Designing an antibody against KhpA

This site on the RNA-binding protein KhpA, from an unclassified Acidobacteriota bacterium, poses a mixed chemical problem. A binder meets exposed strand backbone, small hydrophobic patches and charges of both signs, and it must compensate for the water it strips from each polar group. All structures and outcomes here are model predictions, untested by experiment.

The target sequence, possibly one domain of the protein, is: MDPGEALLSVARRLVDRPEAVRLGVEGPAGEASFLLDVAPEERGKLIGREGRVIKALRTLLAARDARLGHHHDLDVGDD

The starting antibody Fv is: VH: QVQLVQSGAEVKKPGASVKVSCKASGYLFKYQAIHWVRQAPGQGLEWMGNIYPYDGVTNYAEKFKNRVTMTRDTSISTAYMELSRLRSDDTAVYYCARKSNTQYFAYWGQGTLVTVSS VL: DIVMTQSPLSLPVTPGEPASISCRSSQNLVNSEGKTYLEWYLQKPGQSPQLLIYKGSNRASGVPDRFSGSGSGTDFTLKISRVEAEDVGVYYCFQSYQKPLTFGQGTKVEIK

Structure prediction before any mutation:
Amino acid sequence: MDPGEALLSVARRLVDRPEAVRLGVEGPAGEASFLLDVAPEERGKLIGREGRVIKALRTLLAARDARLGHHHDLDVGDD
Amino acid sequence: QVQLVQSGAEVKKPGASVKVSCKASGYLFKYQAIHWVRQAPGQGLEWMGNIYPYDGVTNYAEKFKNRVTMTRDTSISTAYMELSRLRSDDTAVYYCARKSNTQYFAYWGQGTLVTVSS
Amino acid sequence: DIVMTQSPLSLPVTPGEPASISCRSSQNLVNSEGKTYLEWYLQKPGQSPQLLIYKGSNRASGVPDRFSGSGSGTDFTLKISRVEAEDVGVYYCFQSYQKPLTFGQGTKVEIK
């Protein structure tokens, strides 16, 4: 499973309207920046209390990146 | 580098259908929507709709909703726009375009001229 | 639908002189967080459109600083401080605030 599929699958399980959650990408495979695009009222579900959810996603992505020699970033959209 | 390369020009008769392709490269195709915008000769730009390739979900402008179908094939990183029941006022250049993560159209295909004439 | 109205529709210019294009939207394009969903595109003759300005006032990468965008809510302006021959083409304002996404009619800038 590519990292985008994993990120999007998990993110869609955390919100009430999973079909409105989309992943954006910039940059080539292995060096991409991912953006989770989500409704403003559900943004907190992806960030979590004190950033715990988004931090966990970044940690898992970084661990996978380290094994594969990749460099990905992850953010949540703010519009 | 992100590139969007479209299929070649088409000549069609009224009542026919046309299917324009847009082959993407330089990014993970599944994770950015492909938008379709057309421009009739001497006229302005008109947004037709988009498709998100990951799940194939589409949004169509109401004007085209009953005649347009947008699809994709992720195995070859290609999006398609099919317009049916063509009329002469469908003569236009059809563009595919992709937004950046900052949500502006940074990347455009070269355009595909579709001419509808009897 | 949000109607985007540009003025003027035709703008003959002399190289070295300033130019100004107005864009008015039928609805507010600024969201509750202060973000502006207004872009400007240039379509040079025979080319695909290219981004000039996003979020109302930010220049895209590689766009010369003689281009500037300004405005608020429903009233937006694109200015070219000194027009060059390479600036000819049709300028479009564009809103991405709500579907359907819509362009202005275009302003054709040409050398006198």

Residues are numbered sequentially along each chain, not by an antibody scheme. Each round is compared with the reference, the best design so far.

Round 1. Heavy-chain Y31I scores as strongly detrimental to predicted binding. The CDR-H1 tyrosine lies against target D2, G4, L23 and V25, hydrogen-bonds to D2 and the E5 backbone, and pairs backbone to backbone with V25. The variant has no reliable pose, so its contacts are unknown. A shorter, branched side chain probably cannot fill the space the ring occupies.

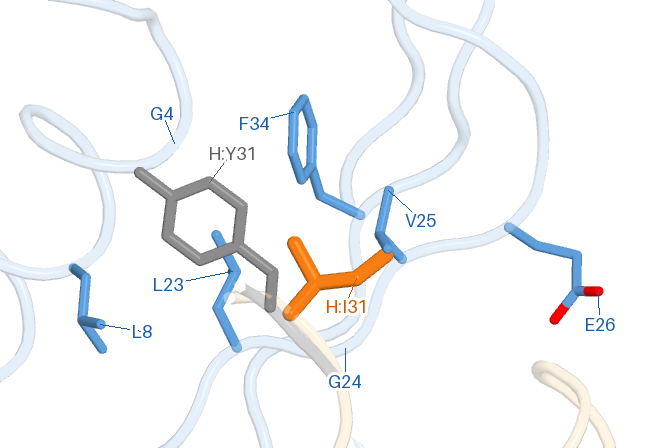
Heavy-chain Y31I, overlaid on the earlier pose near target G4, L23 and V25, with the old side chain gray, the new one orange and target residues blue. Each close-up shows one of several predicted models, with close polar atoms joined by dashes; the text counts only contacts that most of the models share.

Round 2. With heavy-chain N101P, predicted binding is much weaker than in the reference. This CDR-H3 asparagine touches target E26 and L35, hydrogen-bonding to E26 through its backbone and to the S33 backbone through its side chain. No dependable pose emerges for proline, which lacks both a backbone NH and a side-chain amide and so probably cannot make either bond.

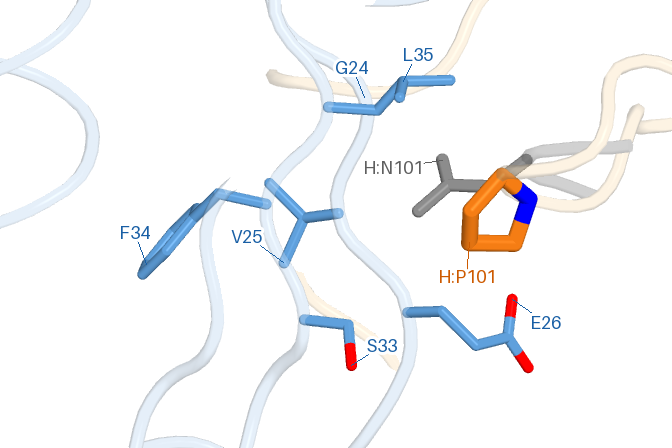
Heavy-chain N101P near target E26, S33 and L35.

Round 3. Heavy-chain Y54M makes the modelled binder far less sticky. The CDR-H2 tyrosine rests on E5 and L8 of a target helix, and the model cannot place the variant with confidence. A flexible methionine may be a poor replacement for a broad, rigid ring on this surface.

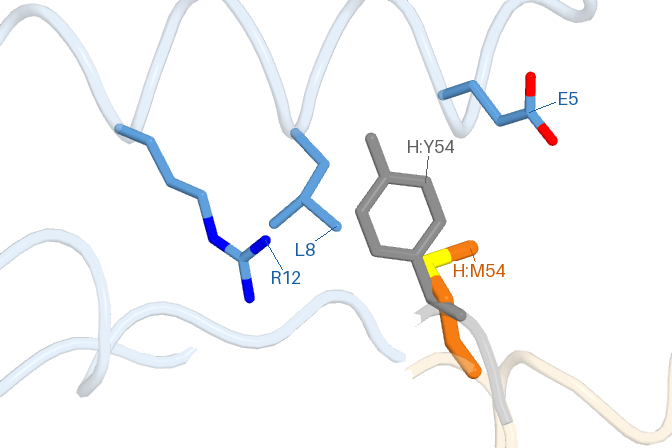
Heavy-chain Y54M beside target E5, L8 and R12.

Round 4. Heavy-chain D55N is predicted to be very damaging. The aspartate forms a salt bridge with target R12, while the variant finds no convincing pose. Asparagine is nearly the same shape but neutral, which suggests that the charge is what matters.

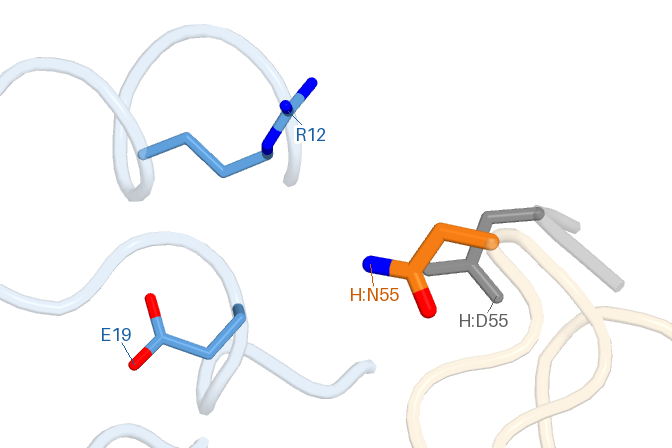
Heavy-chain D55N with target R12 and E19.

Round 5. In the heavy-chain Q32F variant, computed binding is far weaker. Glutamine sits against target G24 and hydrogen-bonds to the V25 backbone. The variant's position is uncertain, but phenylalanine cannot supply that bond and may crowd the strand.

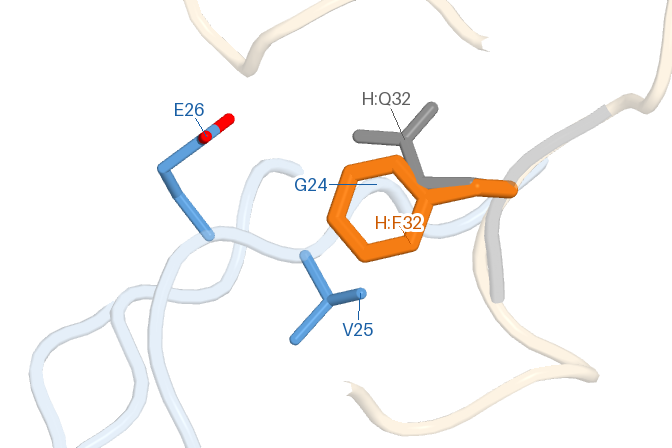
Heavy-chain Q32F, overlaid on the earlier pose beside target G24, V25 and E26.

Round 6. Heavy-chain N101F leaves the binder much less sticky in the prediction. The ring contacts target E26, S33 and L35, but both of the asparagine's hydrogen bonds disappear. Heavy-chain Y31 also loses its backbone pairing with target V25, and heavy-chain Q32 leaves target G24. The added bulk apparently unsettles the fit along the strand without making up for the lost bonds.

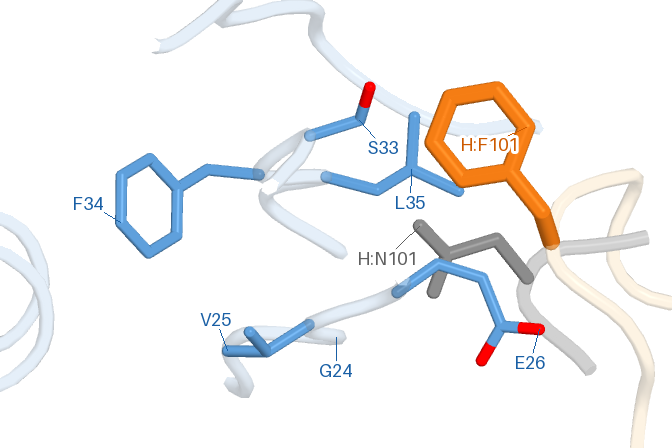
Heavy-chain N101F against target E26, S33 and L35.

Round 7. Heavy-chain Y31F scores as beneficial to predicted binding and becomes the reference. Removing the hydroxyl gives up the hydrogen bonds to target D2 and the E5 backbone, along with packing on D2 and G4. The ring now lies against E5, L23 and V25, and the backbone pairing with V25 survives. Taken with round 1, this suggests that the ring is the useful part, and that the hydroxyl's bonds may not repay the cost of shedding water.

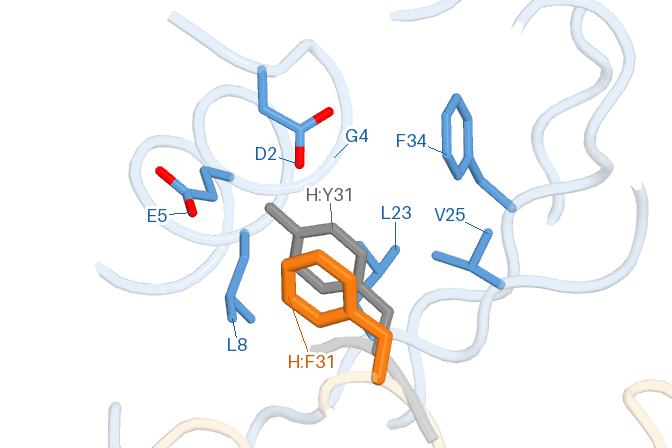
Heavy-chain Y31F among target D2, G4, E5, L23 and V25.

Round 8. With light-chain N31S, predicted binding is about as strong as in the reference, so the substitution is not kept. The CDR-L1 asparagine only grazes target D78, and serine makes no lasting contact. There seems to be little here to lose.

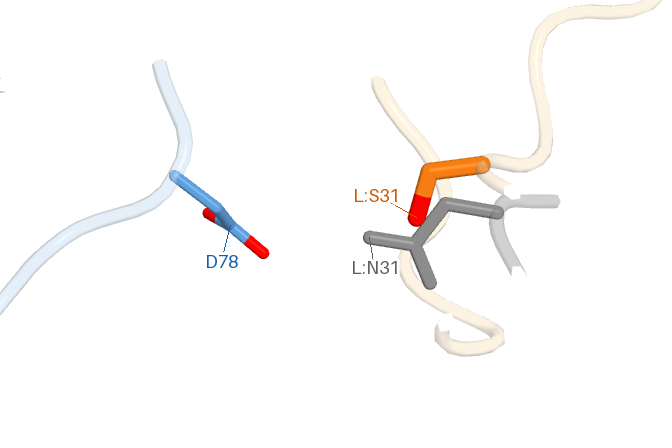
Light-chain N31S near target D78.

Round 9. Heavy-chain Y52D renders the modelled binder far less sticky. Tyrosine lies on target R22 and L23 and hydrogen-bonds to the L23 backbone; the variant has no trustworthy pose. Although aspartate could in principle pair with an arginine, it is probably too short to reach that backbone, and it offers little surface for packing.

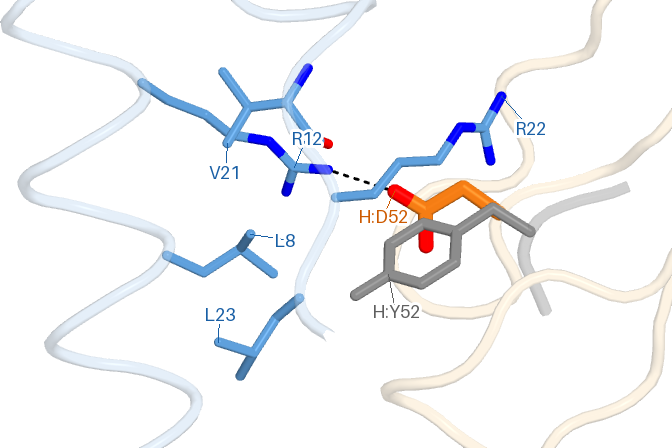
Heavy-chain Y52D near target R12, R22 and L23.

Round 10. Light-chain E33D proves essentially inconsequential for predicted binding, and the reference stands. Both acids form a salt bridge with target R43. The shorter one also avoids a close approach to the like charge of target D78, with no evident gain. This pairing appears to tolerate either length.

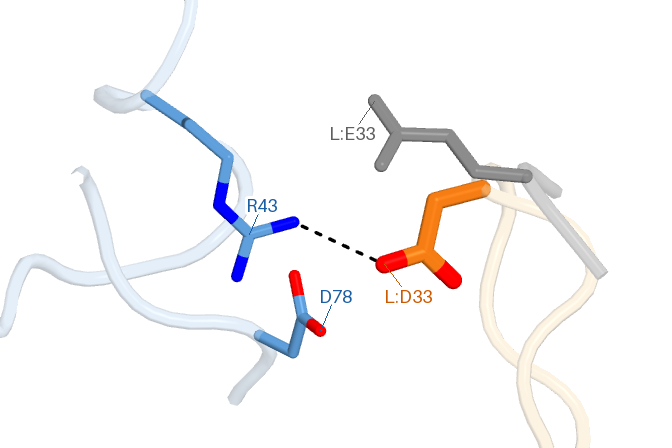
Light-chain E33D with target R43 and D78.

Round 11. In the heavy-chain Q103F variant, computed binding is weaker than in the reference. Both side chains touch target L35, so the ring gains no new partner, and light-chain K35 stops packing against target D78. A polar residue may be better suited to a spot so near the target's acidic tail.

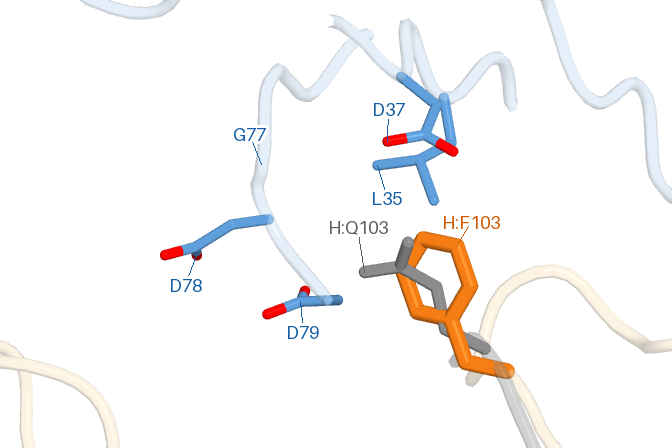
Heavy-chain Q103F near target L35, D37, D78 and D79.

Round 12. Heavy-chain N101I makes the binder much less sticky in the model. In the current reference, asparagine hydrogen-bonds to the backbones of target G24 and S33 and, through its own backbone, to E26. Isoleucine touches all three and L35 but makes none of those bonds. Heavy-chain L28 and Y54 also lose contact with target V25 and E5, respectively. As with proline and phenylalanine, nonpolar surface seems unable to replace the hydrogen bonds.

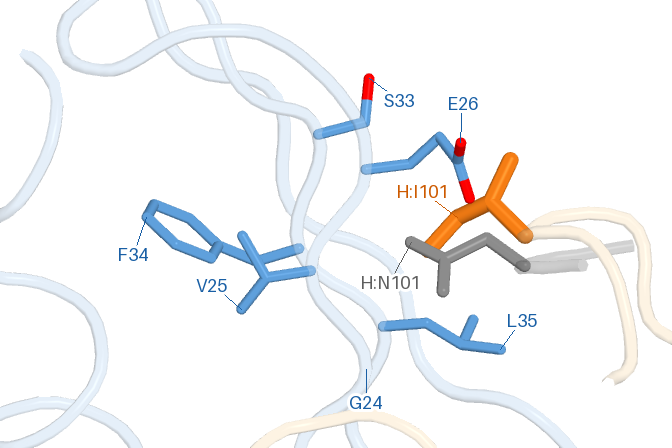
Heavy-chain N101I against target G24, E26, S33 and L35.

Round 13. Heavy-chain Y107R scores as highly detrimental to predicted binding. Tyrosine only brushes target E26, and arginine forms no salt bridge or other persistent contact. Elsewhere, light-chain K35 no longer packs on target D78. These small changes do not explain so large a loss; the tyrosine may help support CDR-H3.

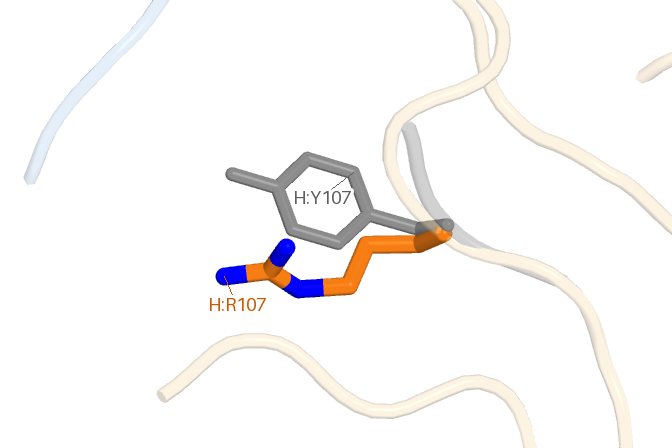
Heavy-chain Y107R, with the old binder overlaid on the new pose and no target residue close enough to draw.

Round 14. With heavy-chain N59I, predicted binding is stronger, and this variant, which retains heavy-chain Y31F, becomes the reference. Asparagine and isoleucine each make only glancing contact with target R22, so the contacts leave the gain unexplained. One possibility is that a branched residue steadies the strand flanking CDR-H2.

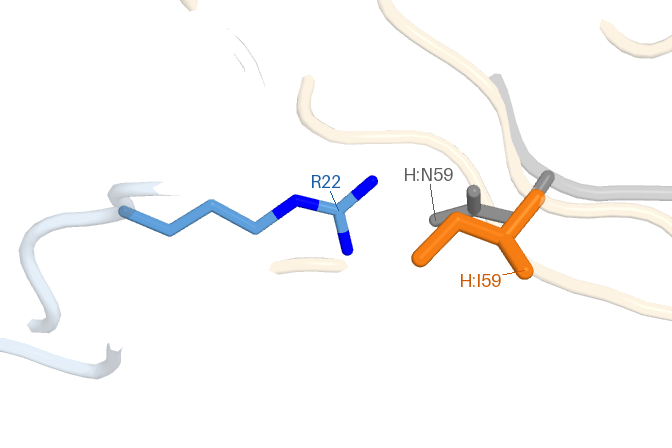
Heavy-chain N59I near target R22.

Round 15. Heavy-chain F31S leaves the modelled binder far less sticky. In the reference, phenylalanine covers target G4, E5, L23 and V25. Serine keeps the backbone pairing with V25 and adds a hydrogen bond to that backbone, but it packs only on V25. Heavy-chain L28 loses target V25, and the salt bridges from heavy-chain K30 to target E5 and from light-chain K35 to target D78 vanish. All four residues seen at this position fit the idea that an aromatic ring anchors the loop.

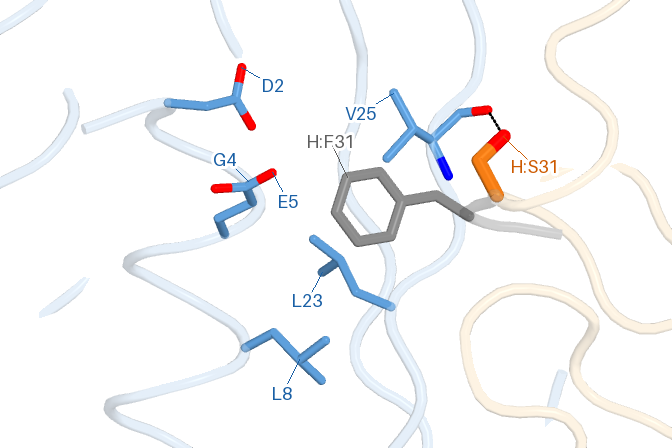
Heavy-chain F31S among target G4, E5, L23 and V25.

The best design overall is the one from round 14, carrying heavy-chain Y31F+N59I. It has a confidently modelled interface and is predicted to bind far better than the start.

Its sequence is: VH: QVQLVQSGAEVKKPGASVKVSCKASGYLFKFQAIHWVRQAPGQGLEWMGNIYPYDGVTIYAEKFKNRVTMTRDTSISTAYMELSRLRSDDTAVYYCARKSNTQYFAYWGQGTLVTVSS VL: DIVMTQSPLSLPVTPGEPASISCRSSQNLVNSEGKTYLEWYLQKPGQSPQLLIYKGSNRASGVPDRFSGSGSGTDFTLKISRVEAEDVGVYYCFQSYQKPLTFGQGTKVEIK

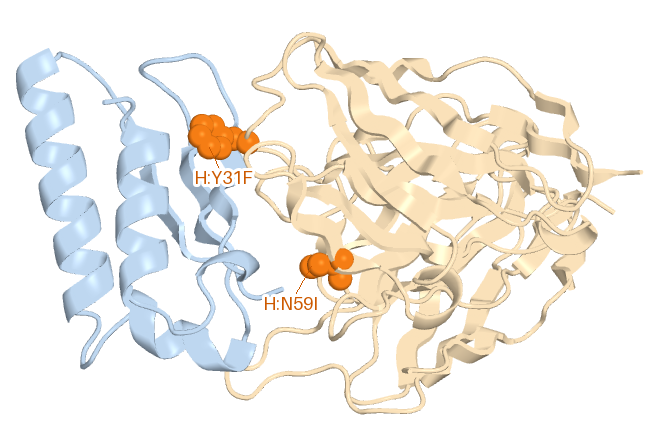
The final complex, with the target pale blue, the binder pale orange and the side chains changed by heavy-chain Y31F+N59I as orange spheres.

The predictions favor a binder that satisfies the backbone of the target's strands and lays aromatic rings beside them. Heavy-chain Q32 and N101 supply amides for the backbones of target V25 and S33. Heavy-chain position 31 does best with phenylalanine over target L23 and V25, while heavy-chain Y52 covers target R22 and L23, and heavy-chain Y54 covers target E5 and L8.

Around this core, the models favor complementary charge: an acid at heavy-chain 55 for target R12, and either acid at light-chain 33 for target R43. Heavy-chain K30, R98 and K99 and light-chain K35 pair with target E5, E26, D79 and D78, respectively, though none is varied here. At the edges, the preferred heavy-chain residues are isoleucine at 59, glutamine at 103 and tyrosine at 107. The changes to avoid, by these predictions, are replacing the interface rings with nonaromatic residues, neutralizing the partner of target R12, and putting hydrophobic side chains where an amide bonds to the target's backbone.